# Antibody swaps against dihydroneopterin aldolase

The target was dihydroneopterin aldolase from Haemophilus influenzae.

Target sequence (residues unprefixed): MDRVFIEELTVFAQIGVYDWEQQIKQKLVFDLEMAWDCKQAAETDDVVYCLNYAEVSQAIIDYVESKPFLLIERVAYEVADLLESRYQLQGLKIKLSKPKAVAQARNVGVLIVRGCLK

Starting Fv (heavy chain H: and light chain L:, each numbered sequentially): VH: EVQLVQSGAEVKKPGESLKISCKGSGYTFNKYFVGWVRQMPGKGLEWMGDIQIKSGLLTYSEKFKVQVTISADKSISTAYLQWSSLKASDTAMYYCARPGPAKNGAIINILAYWGQGTLVTVSS VL: DIVMTQTPLSLSVTPGQPASISCRSSQSLVDLLGVNSLHWYLQKPGQSPQLLIYKASYRDSGVPDRFSGSGSGTDFTLKISRVEAEDVGVYYCSQDMHLKNTFGQGTKVEIK

The predicted pose of the binder on its target:
């Protein structure tokens, strides 16, 4: 299955279980793979047949910045639901990272897999 | 076939509560969001907000955010629009609508399937 | 909120003649891929709205080719090359950027 991907999409969100975390914006980083048949776009050279990654990126930013969250698992699951419902994706992978969460670790995060990319 | 069937016309007095419904059929209900659109008598269309059925995410127009509640019951494939206290200015036709298929890559809030409308009349 | 302004608000057209409706947005609707989040709907008398044109220029399935959309950024136009009796109703532009919709005021099209 062809895939469209977005790497290192950066969002600043209210995220965390502590009251002090809810008073600041923290960096979250998305890496996405979305199952998408690229054949029609390739044959026509017409952008209307693309999975519009500009819109996808903006939708993720708008959604995540619209409200506070406690858990990155919740963010990842809700972003997956958003993208599946708005783009009718047959499958997707989302890696959501919170890079500064553990001082001794370069990165921590969750990896969510949906649909045909399982 | 995709259908959105709304509850029947309502005649209410100011101050009463009301919950109108939109039942989806012919598709997997929780795969799509459902939006609500108001049309006051003789006036244009106004988007009120939508609900992503699977996650429960709500997006409201700022105008309507404190005036109505949007909700859904996934078990019966039904979305709702609700007022706690109706005003005469709430007299309008209310449509539910759903996006079309995303095969063209960017169908965010493109409302391709519409219900038949629910007329709400609020008069003293 | 992005404000959508339509002109004219009303048209009377002789059957077979062209019609043109303008829609202007308070902010640009074009994205980095050149795609415009601008759509056109028709509401025929006594009916629910129906989608005509999406992404500024793409006709929805079953929409006659006498309907065409054009424009980019903030200025958009819907044209009907030859108005027929079935085209009577109110035309709305809309935008859907940032997970929110807004509609124009509507343009009523009538037959003379």
């Amino acid at each position: 299955m062809d895939r469209v991907f977005i790497e290192e999409l950066t969002v600043f969100a209210q995220i965390g279980v502590y009251d002090w975390e809810q008073q600041i914006k923290q960096k979250l980083v998305f890496d996405l793979e979305m199952a998408w048949d690229c054949k029609q776009a390739a044959e026509t050279d017409d952008v209307v047949y693309c999975l519009n990654y500009a819109e996808v990126s903006q939708a993720i930013i708008d959604y995540v910045e619209s409200k506070p969250f406690l858990l990155i698992e919740r963010v990842a699951y809700e972003v997956a639901d958003l993208l599946e419902s708005r783009y009718q994706l047959q499958g997707l992978k989302i890696k959501l990272s919170k890079p500064k969460a553990v001082a001794q670790a370069r990165n921590v995060g969750v990896l969510i897999v949906r649909g045909c990319l399982k | 076939e995709v259908q959105l069937v709304q509850s029947g016309a309502e005649v209410k007095k100011p101050g009463e509560s009301l919950k109108i419904s939109c039942k989806g059929s012919g598709y997997t209900f929780n795969k799509y969001f459902v939006g609500w659109v108001r049309q006051m008598p003789g006036k244009g269309l106004e988007w009120m907000g939508d609900i992503q059925i699977k996650s429960g995410l709500l997006t409201y127009s700022e105008k309507f955010k404190v005036q109505v509640t949007i909700s859904a019951d996934k078990s019966i494939s039904t979305a709702y629009l609700q007022w706690s206290s109706l005003k005469a200015s709430d007299t309008a036709m209310y449509y539910c609508a759903r996006p079309g298929p995303a095969k063209n890559g960017a169908i965010i809030n493109i409302l391709a399937y519409w219900g038949q409308g629910t007329l709400v009349t609020v008069s003293s | 909120d992005i404000v959508m302004t339509q002109t004219p608000l009303s048209l009377s057209v002789t059957p077979g003649q062209p019609a043109s409706i303008s829609c202007r947005s308070s902010q640009s609707l074009v994205d980095l891929l050149g795609v415009n989040s601008l759509h056109w709907y028709l509401q025929k008398p006594g009916q629910s709205p129906q989608l005509l044109i999406y992404k500024a220029s793409y006709r929805d399935s079953g929409v006659p080719d006498r309907f065409s959309g054009s424009g980019s950024g903030t200025d958009f136009t819907l044209k009907i090359s030859r108005v027929e009796a079935e085209d009577v109703g109110v035309y709305y532009c809309s935008q859907d950027m940032h997970l929110k919709n807004t509609f124009g005021q509507g343009t009523k099209v009538e037959i003379k």

All structures were predicted, and every effect came from comparing modelled interfaces rather than from measurement.

## Design 1: H:I108L, L:L33W, L:Y58V, L:L99Y

With H:I108L, L:L33W, L:Y58V and L:L99Y, the modelled interface deteriorated sharply. Originally, H:Ile108 lay against Arg86 and Tyr87, L:Leu33 against Val47 and Asn52 to Ala54, and L:Leu99 against the helix carrying Tyr63, while L:Tyr58 hydrogen-bonded to Asp46. The variant could not be placed reliably, so no single swap could be blamed.

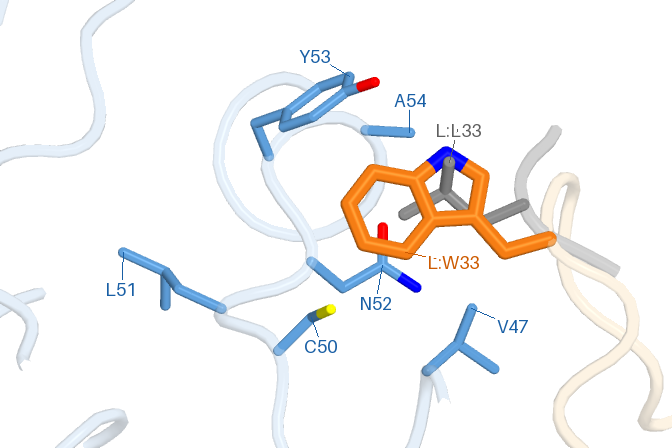
L:L33W near Val47 and Cys50 to Ala54, with the old side chain gray, the new one orange and target residues blue. In every panel, a dashed line is a polar contact in that particular model; the text follows the consensus of the predictions, so the two can differ.

## Design 2: L:L33I

L:L33I, in CDR-L1, was predicted to be harmless, and the start remained the running best. Isoleucine covered Val47, Asn52, Tyr53 and Ala54 as leucine had, suggesting that this patch accepted either compact aliphatic shape.

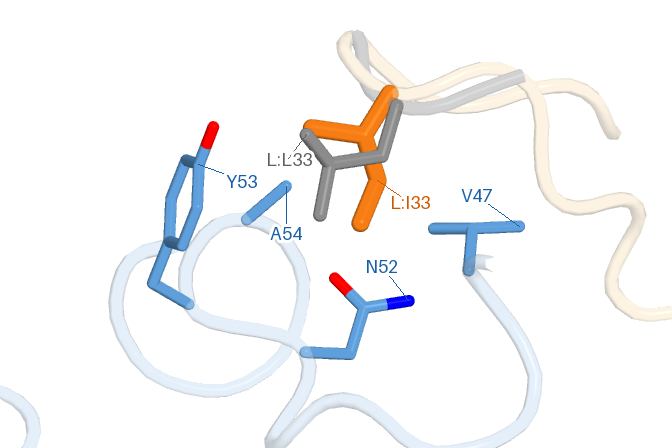
L:L33I beside Val47, Asn52, Tyr53 and Ala54.

## Design 3: H:A106P

Predicted binding was stronger with H:A106P in CDR-H3, and the swap was carried forward. Alanine had only grazed Glu55, whereas proline rested on the helical residues Val48 and Tyr49. Its nonpolar ring may have helped by covering this hydrophobic patch, and it would also restrict the loop's backbone.

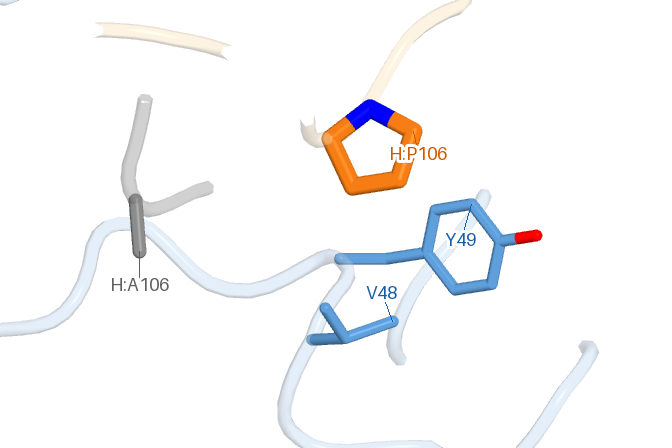
H:A106P beside Val48 and Tyr49, with the old binder laid onto the new pose.

## Design 4: H:Q52I

H:Q52I, in CDR-H2, improved the modelled interface and joined the running best. Glutamine had contacted Leu82 and Ser85 and hydrogen-bonded to the Leu82 backbone. Isoleucine gave up the bond but kept the packing, so a nonpolar side chain apparently suited this helix face better than an amide, which is costly to remove from water.

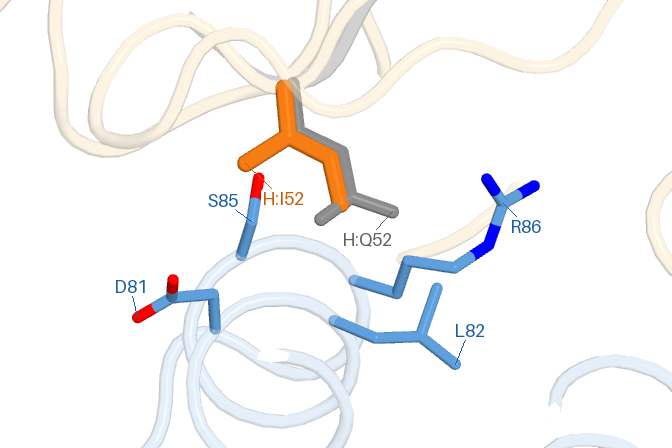
H:Q52I with Asp81, Leu82, Ser85 and Arg86.

## Design 5: H:K103P, H:G105K, H:I108P, L:M97R

The CDR3 swaps H:K103P, H:G105K, H:I108P and L:M97R were together predicted to be harmful and were dropped. H:Pro103 reached Gln90, but H:Pro108 lost the packing that isoleucine had made against Trp36 and Gln88. Neither H:Lys105 nor L:Arg97 found a lasting partner. The lost packing was a possible cause, though this design did not isolate it.

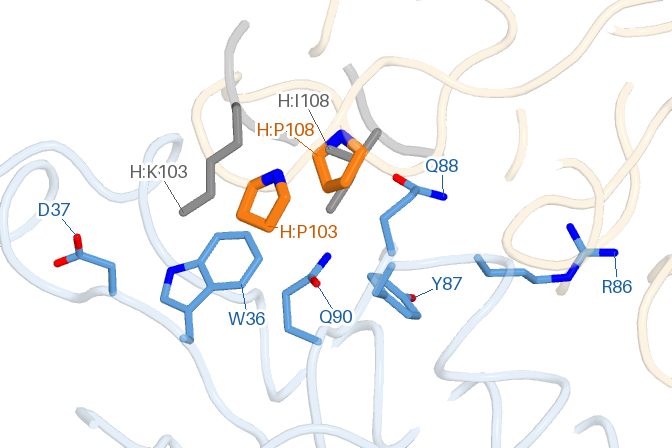
H:I108P and H:K103P near Trp36, Tyr87, Gln88 and Gln90.

## Design 6: H:A102Q

H:A102Q, in CDR-H3, probably weakened predicted binding and was not kept. Alanine had just brushed Gln88, while glutamine leaned on both Trp36 and Gln88. Elsewhere, H:Ile108 left Tyr87 and a backbone hydrogen bond between H:Phe33 and Ser85 disappeared, but other contacts formed, leaving no clear explanation.

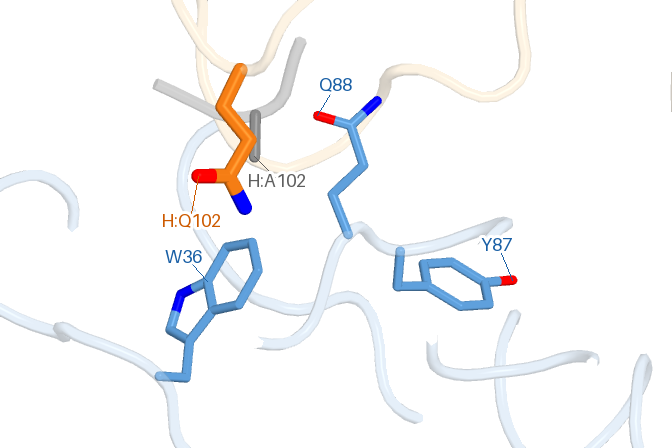
H:A102Q beside Trp36, Tyr87 and Gln88.

## Design 7: H:I108P

The modelled interface deteriorated with H:I108P alone, so the running best stood. Proline retained the Tyr87 contact and the backbone hydrogen bond to Gln88, but no longer packed against Trp36 or Gln88. In this version of CDR-H3, isoleucine's longer reach seemed useful.

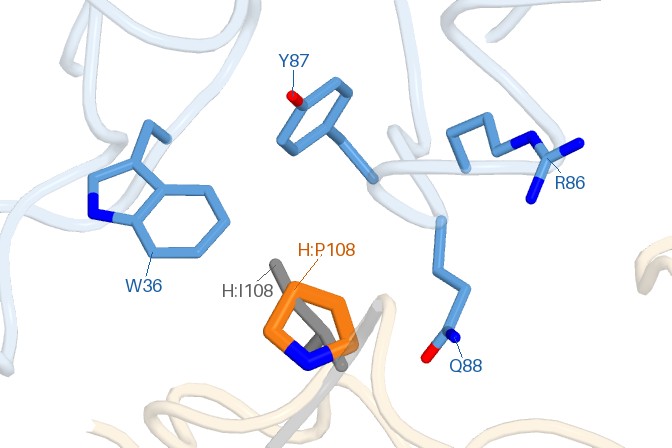
H:I108P with Trp36, Arg86, Tyr87 and Gln88.

## Design 8: L:L33W

On its own, L:L33W gave weaker predicted binding and was set aside. Tryptophan added a Cys50 contact and a hydrogen bond to Tyr53 but lost Ala54, as did nearby L:Asp31. Since isoleucine had been tolerated, the indole was perhaps too bulky for CDR-L1 to sit as before.

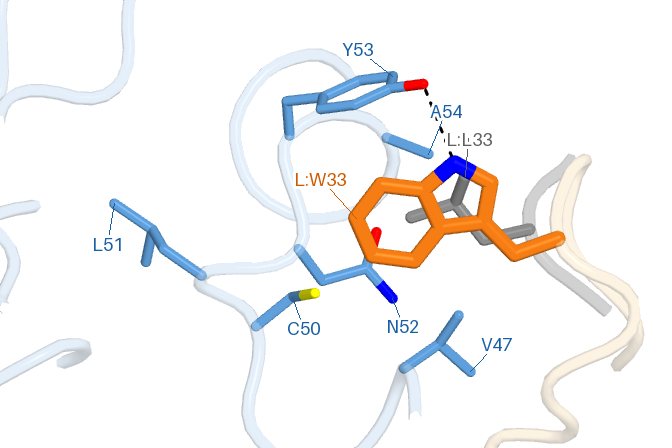
L:L33W near Val47 and Cys50 to Ala54.

## Design 9: H:S55Y, H:L57Y, L:S37I, L:Y58T

Combining H:S55Y, H:L57Y, L:S37I and L:Y58T was predicted to be very harmful. In the running best, H:Ser55 met Asp81, H:Leu57 met Tyr63 and Glu78, L:Ser37 skimmed Glu55, and L:Tyr58 engaged Asp46 and Val48. No dependable binding arrangement emerged for the variant. Crowding in CDR-H2 and loss of the CDR-L2 tyrosine were both plausible causes.

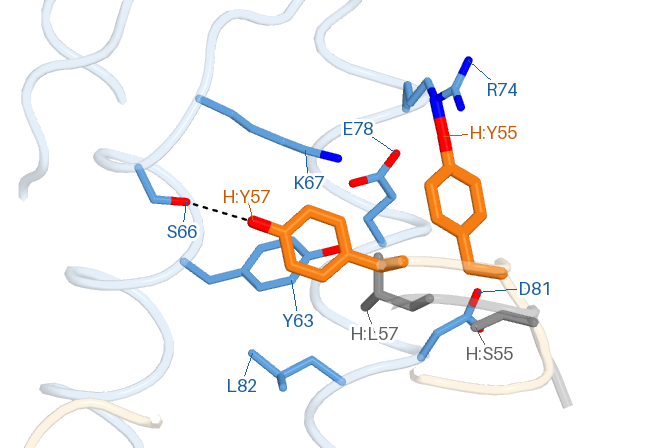
H:L57Y and H:S55Y near Tyr63, Glu78, Asp81 and Leu82.

## Design 10: H:V34I, H:S55G, H:G105K, H:I108P

With H:V34I, H:S55G, H:G105K and H:I108P, the modelled interface improved, and all four were carried forward. H:Ile34 in CDR-H1 and H:Lys105 in CDR-H3 held no stable target contact, H:Gly55 nearly let go of Asp81, and H:Pro108 kept only Tyr87. Nearby H:Lys54 gained packing against Asp81.

These contacts did not explain the gain. H:I108P had been harmful in the predictions both alone and in a set containing H:G105K, so H:V34I or H:S55G may have compensated, perhaps by reshaping the loops. Neither was tested singly.

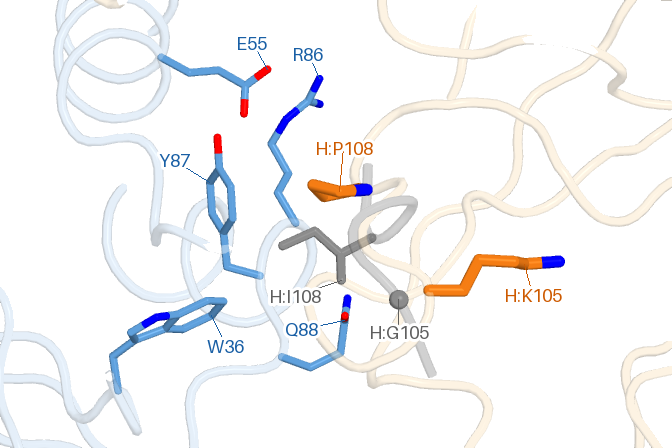
H:I108P and H:G105K with Trp36, Glu55 and Arg86 to Gln88.

## Design 11: H:F33T, H:K103P, H:N109G, L:L33I

H:F33T, H:K103P, H:N109G and L:L33I left predicted binding about the same and were not adopted. In CDR-H1, threonine traded phenylalanine's Arg86 contact for a hydrogen bond to Ser85. H:Gly109 lost asparagine's hydrogen bonds to Glu55 and Arg86, H:Pro103 drew back from Trp36, and L:Ile33 missed Val47. Gains elsewhere, including a hydrogen bond from H:Tyr32 to Gln88, may have offset these losses.

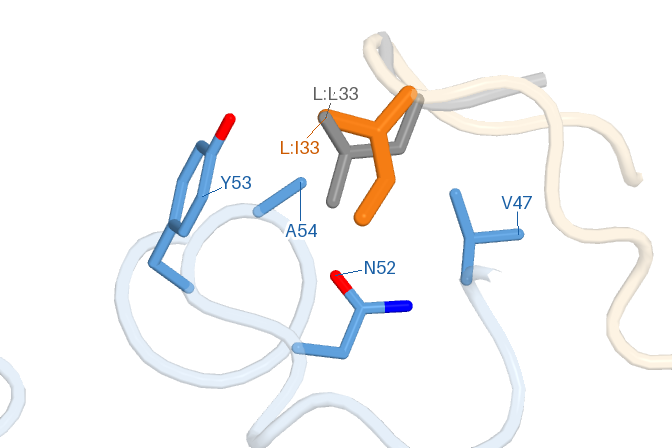
L:L33I with Val47, Asn52, Tyr53 and Ala54.

## Design 12: L:L33I

Tried alone on the current running best, L:L33I was again predicted to be harmless and was not kept. Isoleucine reproduced leucine's contacts with Val47 and Asn52 to Ala54, suggesting that size and hydrophobicity mattered more here than branching.

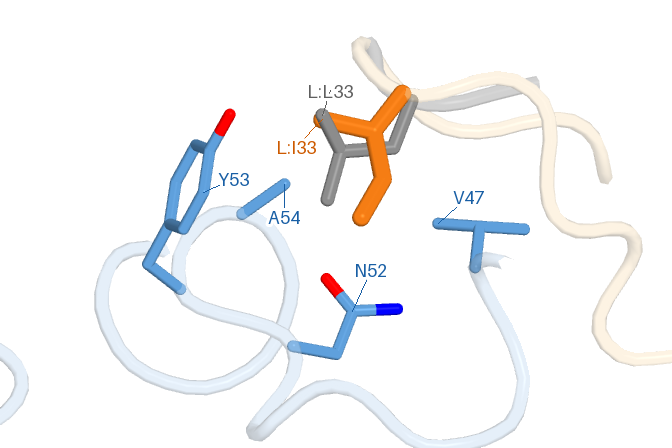
L:L33I near Val47 and Asn52 to Ala54.

## Design 13: L:M97R

L:M97R, in CDR-L3, made no clear difference to the modelled interface, and methionine stayed. It had no persistent target contact, and arginine only brushed Gln58. The position was probably too peripheral for the added charge to matter.

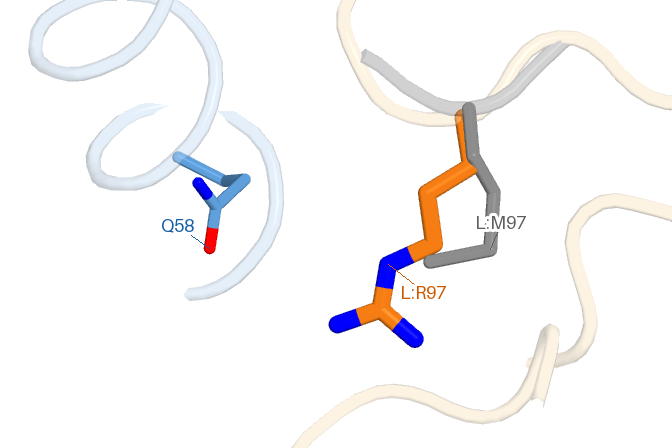
L:M97R beside Gln58.

## Design 14: H:P106M, L:D31W, L:Y58A, L:H98R

Predicted binding was weaker with H:P106M, L:D31W, L:Y58A and L:H98R, and the set was discarded. L:Trp31 hydrogen-bonded to Glu55 where aspartate had bonded to Asn52, and L:Arg98 turned histidine's hydrogen bond with Asp62 into a salt bridge. However, L:Ala58 lost Asp46 and Val48, and H:Met106 held Val48 but not Tyr49. Poorer coverage of that patch may have outweighed the new polar contacts.

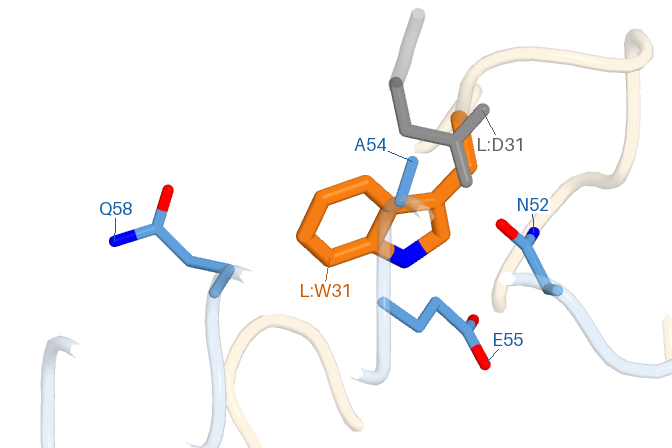
L:D31W with Asn52, Ala54, Glu55 and Gln58.

## Design 15: H:P106A

The reversal H:P106A was predicted to be harmless, and proline remained in the running best. Alanine shifted to Leu51 and Tyr87, while H:Lys105 took over Val48 and Tyr49. That lysine had been absent in design 3, which could explain why proline mattered then but now seemed dispensable.

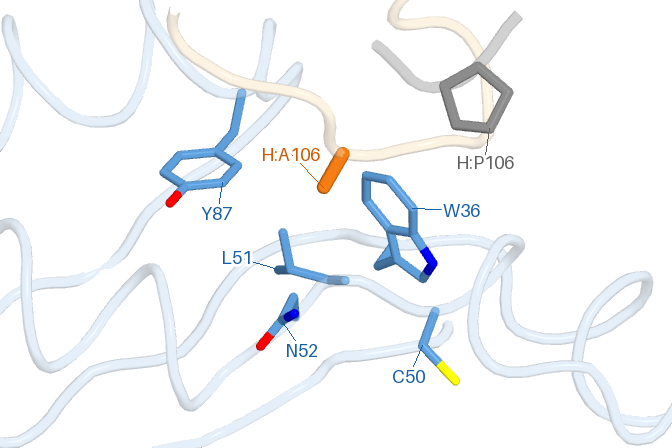
H:P106A near Trp36, Leu51 and Tyr87, with the old binder laid onto the new pose.

## Design 16: H:K54Y, L:D31L, L:L32M, L:Y58M

After H:K54Y, L:D31L, L:L32M and L:Y58M, the modelled interface deteriorated severely. The swaps removed the groups behind the H:Lys54 salt bridge to Glu84 and the hydrogen bonds from L:Asp31 to Asn52 and L:Tyr58 to Asp46. L:Leu32 had only grazed Ala54. Losing these polar groups together may have been too costly, but the variant's placement was too uncertain to tell.

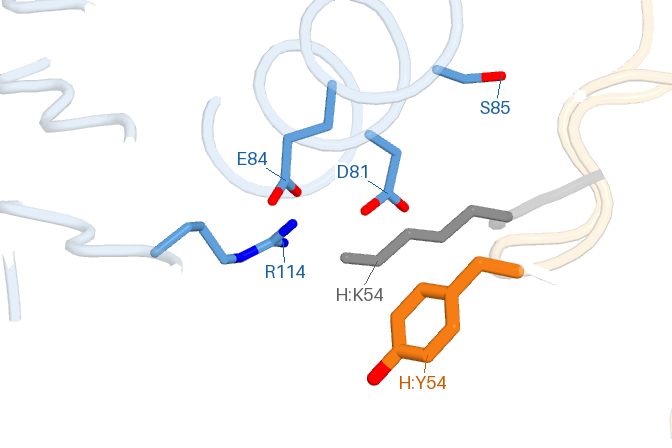
H:K54Y with Asp81, Glu84, Ser85 and Arg114.

## Design 17: H:L57M

H:L57M, in CDR-H2, left predicted binding essentially unchanged and was not adopted. Methionine preserved leucine's contacts with Tyr63, Glu78 and Leu82 and also reached Asp81. Either medium-sized hydrophobic residue appeared adequate between these helices.

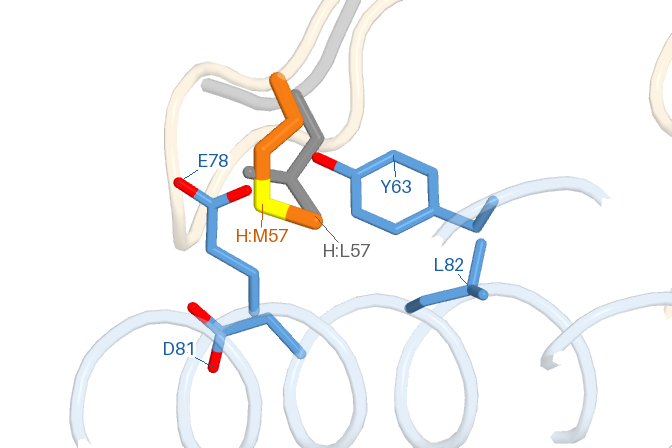
H:L57M beside Tyr63, Glu78, Asp81 and Leu82.

## Design 18: H:I52Q, H:G55S, H:K105G, H:P106A

Restoring starting residues through H:I52Q, H:G55S, H:K105G and H:P106A made predicted binding much weaker. H:Gln52 regained its bond to the Leu82 backbone, H:Ser55 returned to Asp81, and H:Gly105 made a backbone hydrogen bond with Val48. Yet H:Ala106 left Val48 and Tyr49 for Tyr87, with no neighbouring lysine to substitute, and H:Lys54 lost its Glu84 salt bridge. The added hydrogen bonds apparently could not make up for such losses, though each swap's share was unresolved.

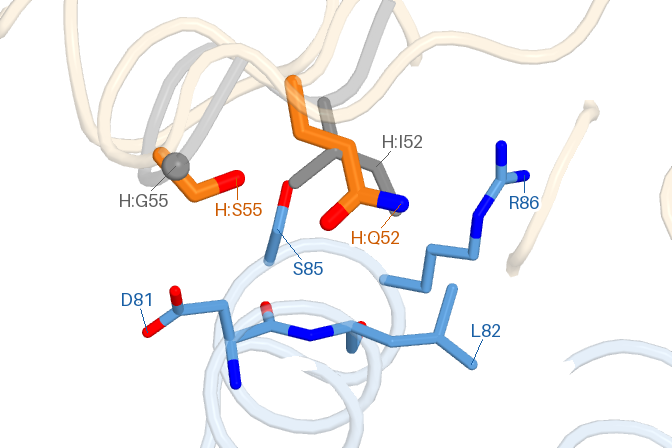
H:I52Q and H:G55S with Asp81, Leu82, Ser85 and Arg86.

## The overall best

Design 10 was the overall best, carrying H:V34I, H:Q52I, H:S55G, H:G105K, H:A106P and H:I108P. Its interface was modelled with confidence, and its predicted binding was much stronger than that of the start.

Final sequence: VH: EVQLVQSGAEVKKPGESLKISCKGSGYTFNKYFIGWVRQMPGKGLEWMGDIIIKGGLLTYSEKFKVQVTISADKSISTAYLQWSSLKASDTAMYYCARPGPAKNKPIPNILAYWGQGTLVTVSS VL: DIVMTQTPLSLSVTPGQPASISCRSSQSLVDLLGVNSLHWYLQKPGQSPQLLIYKASYRDSGVPDRFSGSGSGTDFTLKISRVEAEDVGVYYCSQDMHLKNTFGQGTKVEIK

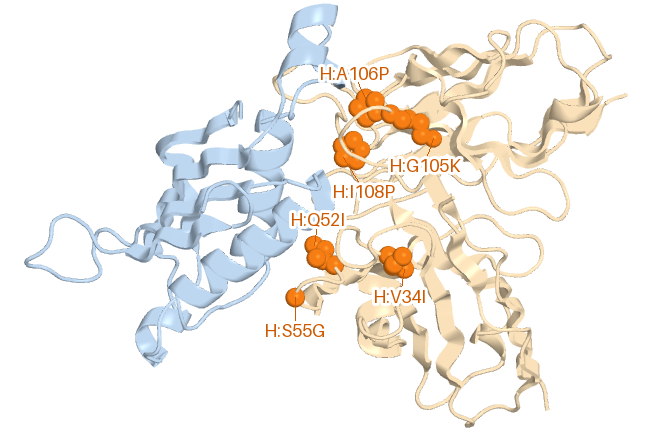
The whole final complex, with the target pale blue, the binder pale orange and side chains that differ from the start as orange spheres.

## What the predictions favored

The clearest predicted gains came from compact nonpolar side chains against target helices: H:Ile52 on Leu82 and Ser85, and H:Pro106 on Val48 and Tyr49, a patch that H:Lys105 could apparently also cover. Leucine or methionine suited H:57, and leucine or isoleucine suited L:33. At H:108, isoleucine was favored in the single comparison, and proline advanced only alongside other swaps.

Around this packing, the best model kept H:Lys54 paired with Glu84, L:Lys55 with Glu55, L:Asp31 with Asn52, L:His98 with Asp62 and L:Tyr58 with Asp46, although none was tested alone. H:Phe33, H:Asn109 and L:Leu99 surrounded Arg86, and the first two were replaceable within one combination.

The predictions argued against tryptophan at L:33 and, less firmly, glutamine at H:102. Every design that replaced L:Tyr58 fared worse, always with other swaps present. Its hydrogen bond vanished harmlessly in designs 2 and 15, so its ring against Val48 may be the part to preserve. Overall, the models favored keeping the hydrophobic patches covered over adding bulk or extra hydrogen bonds.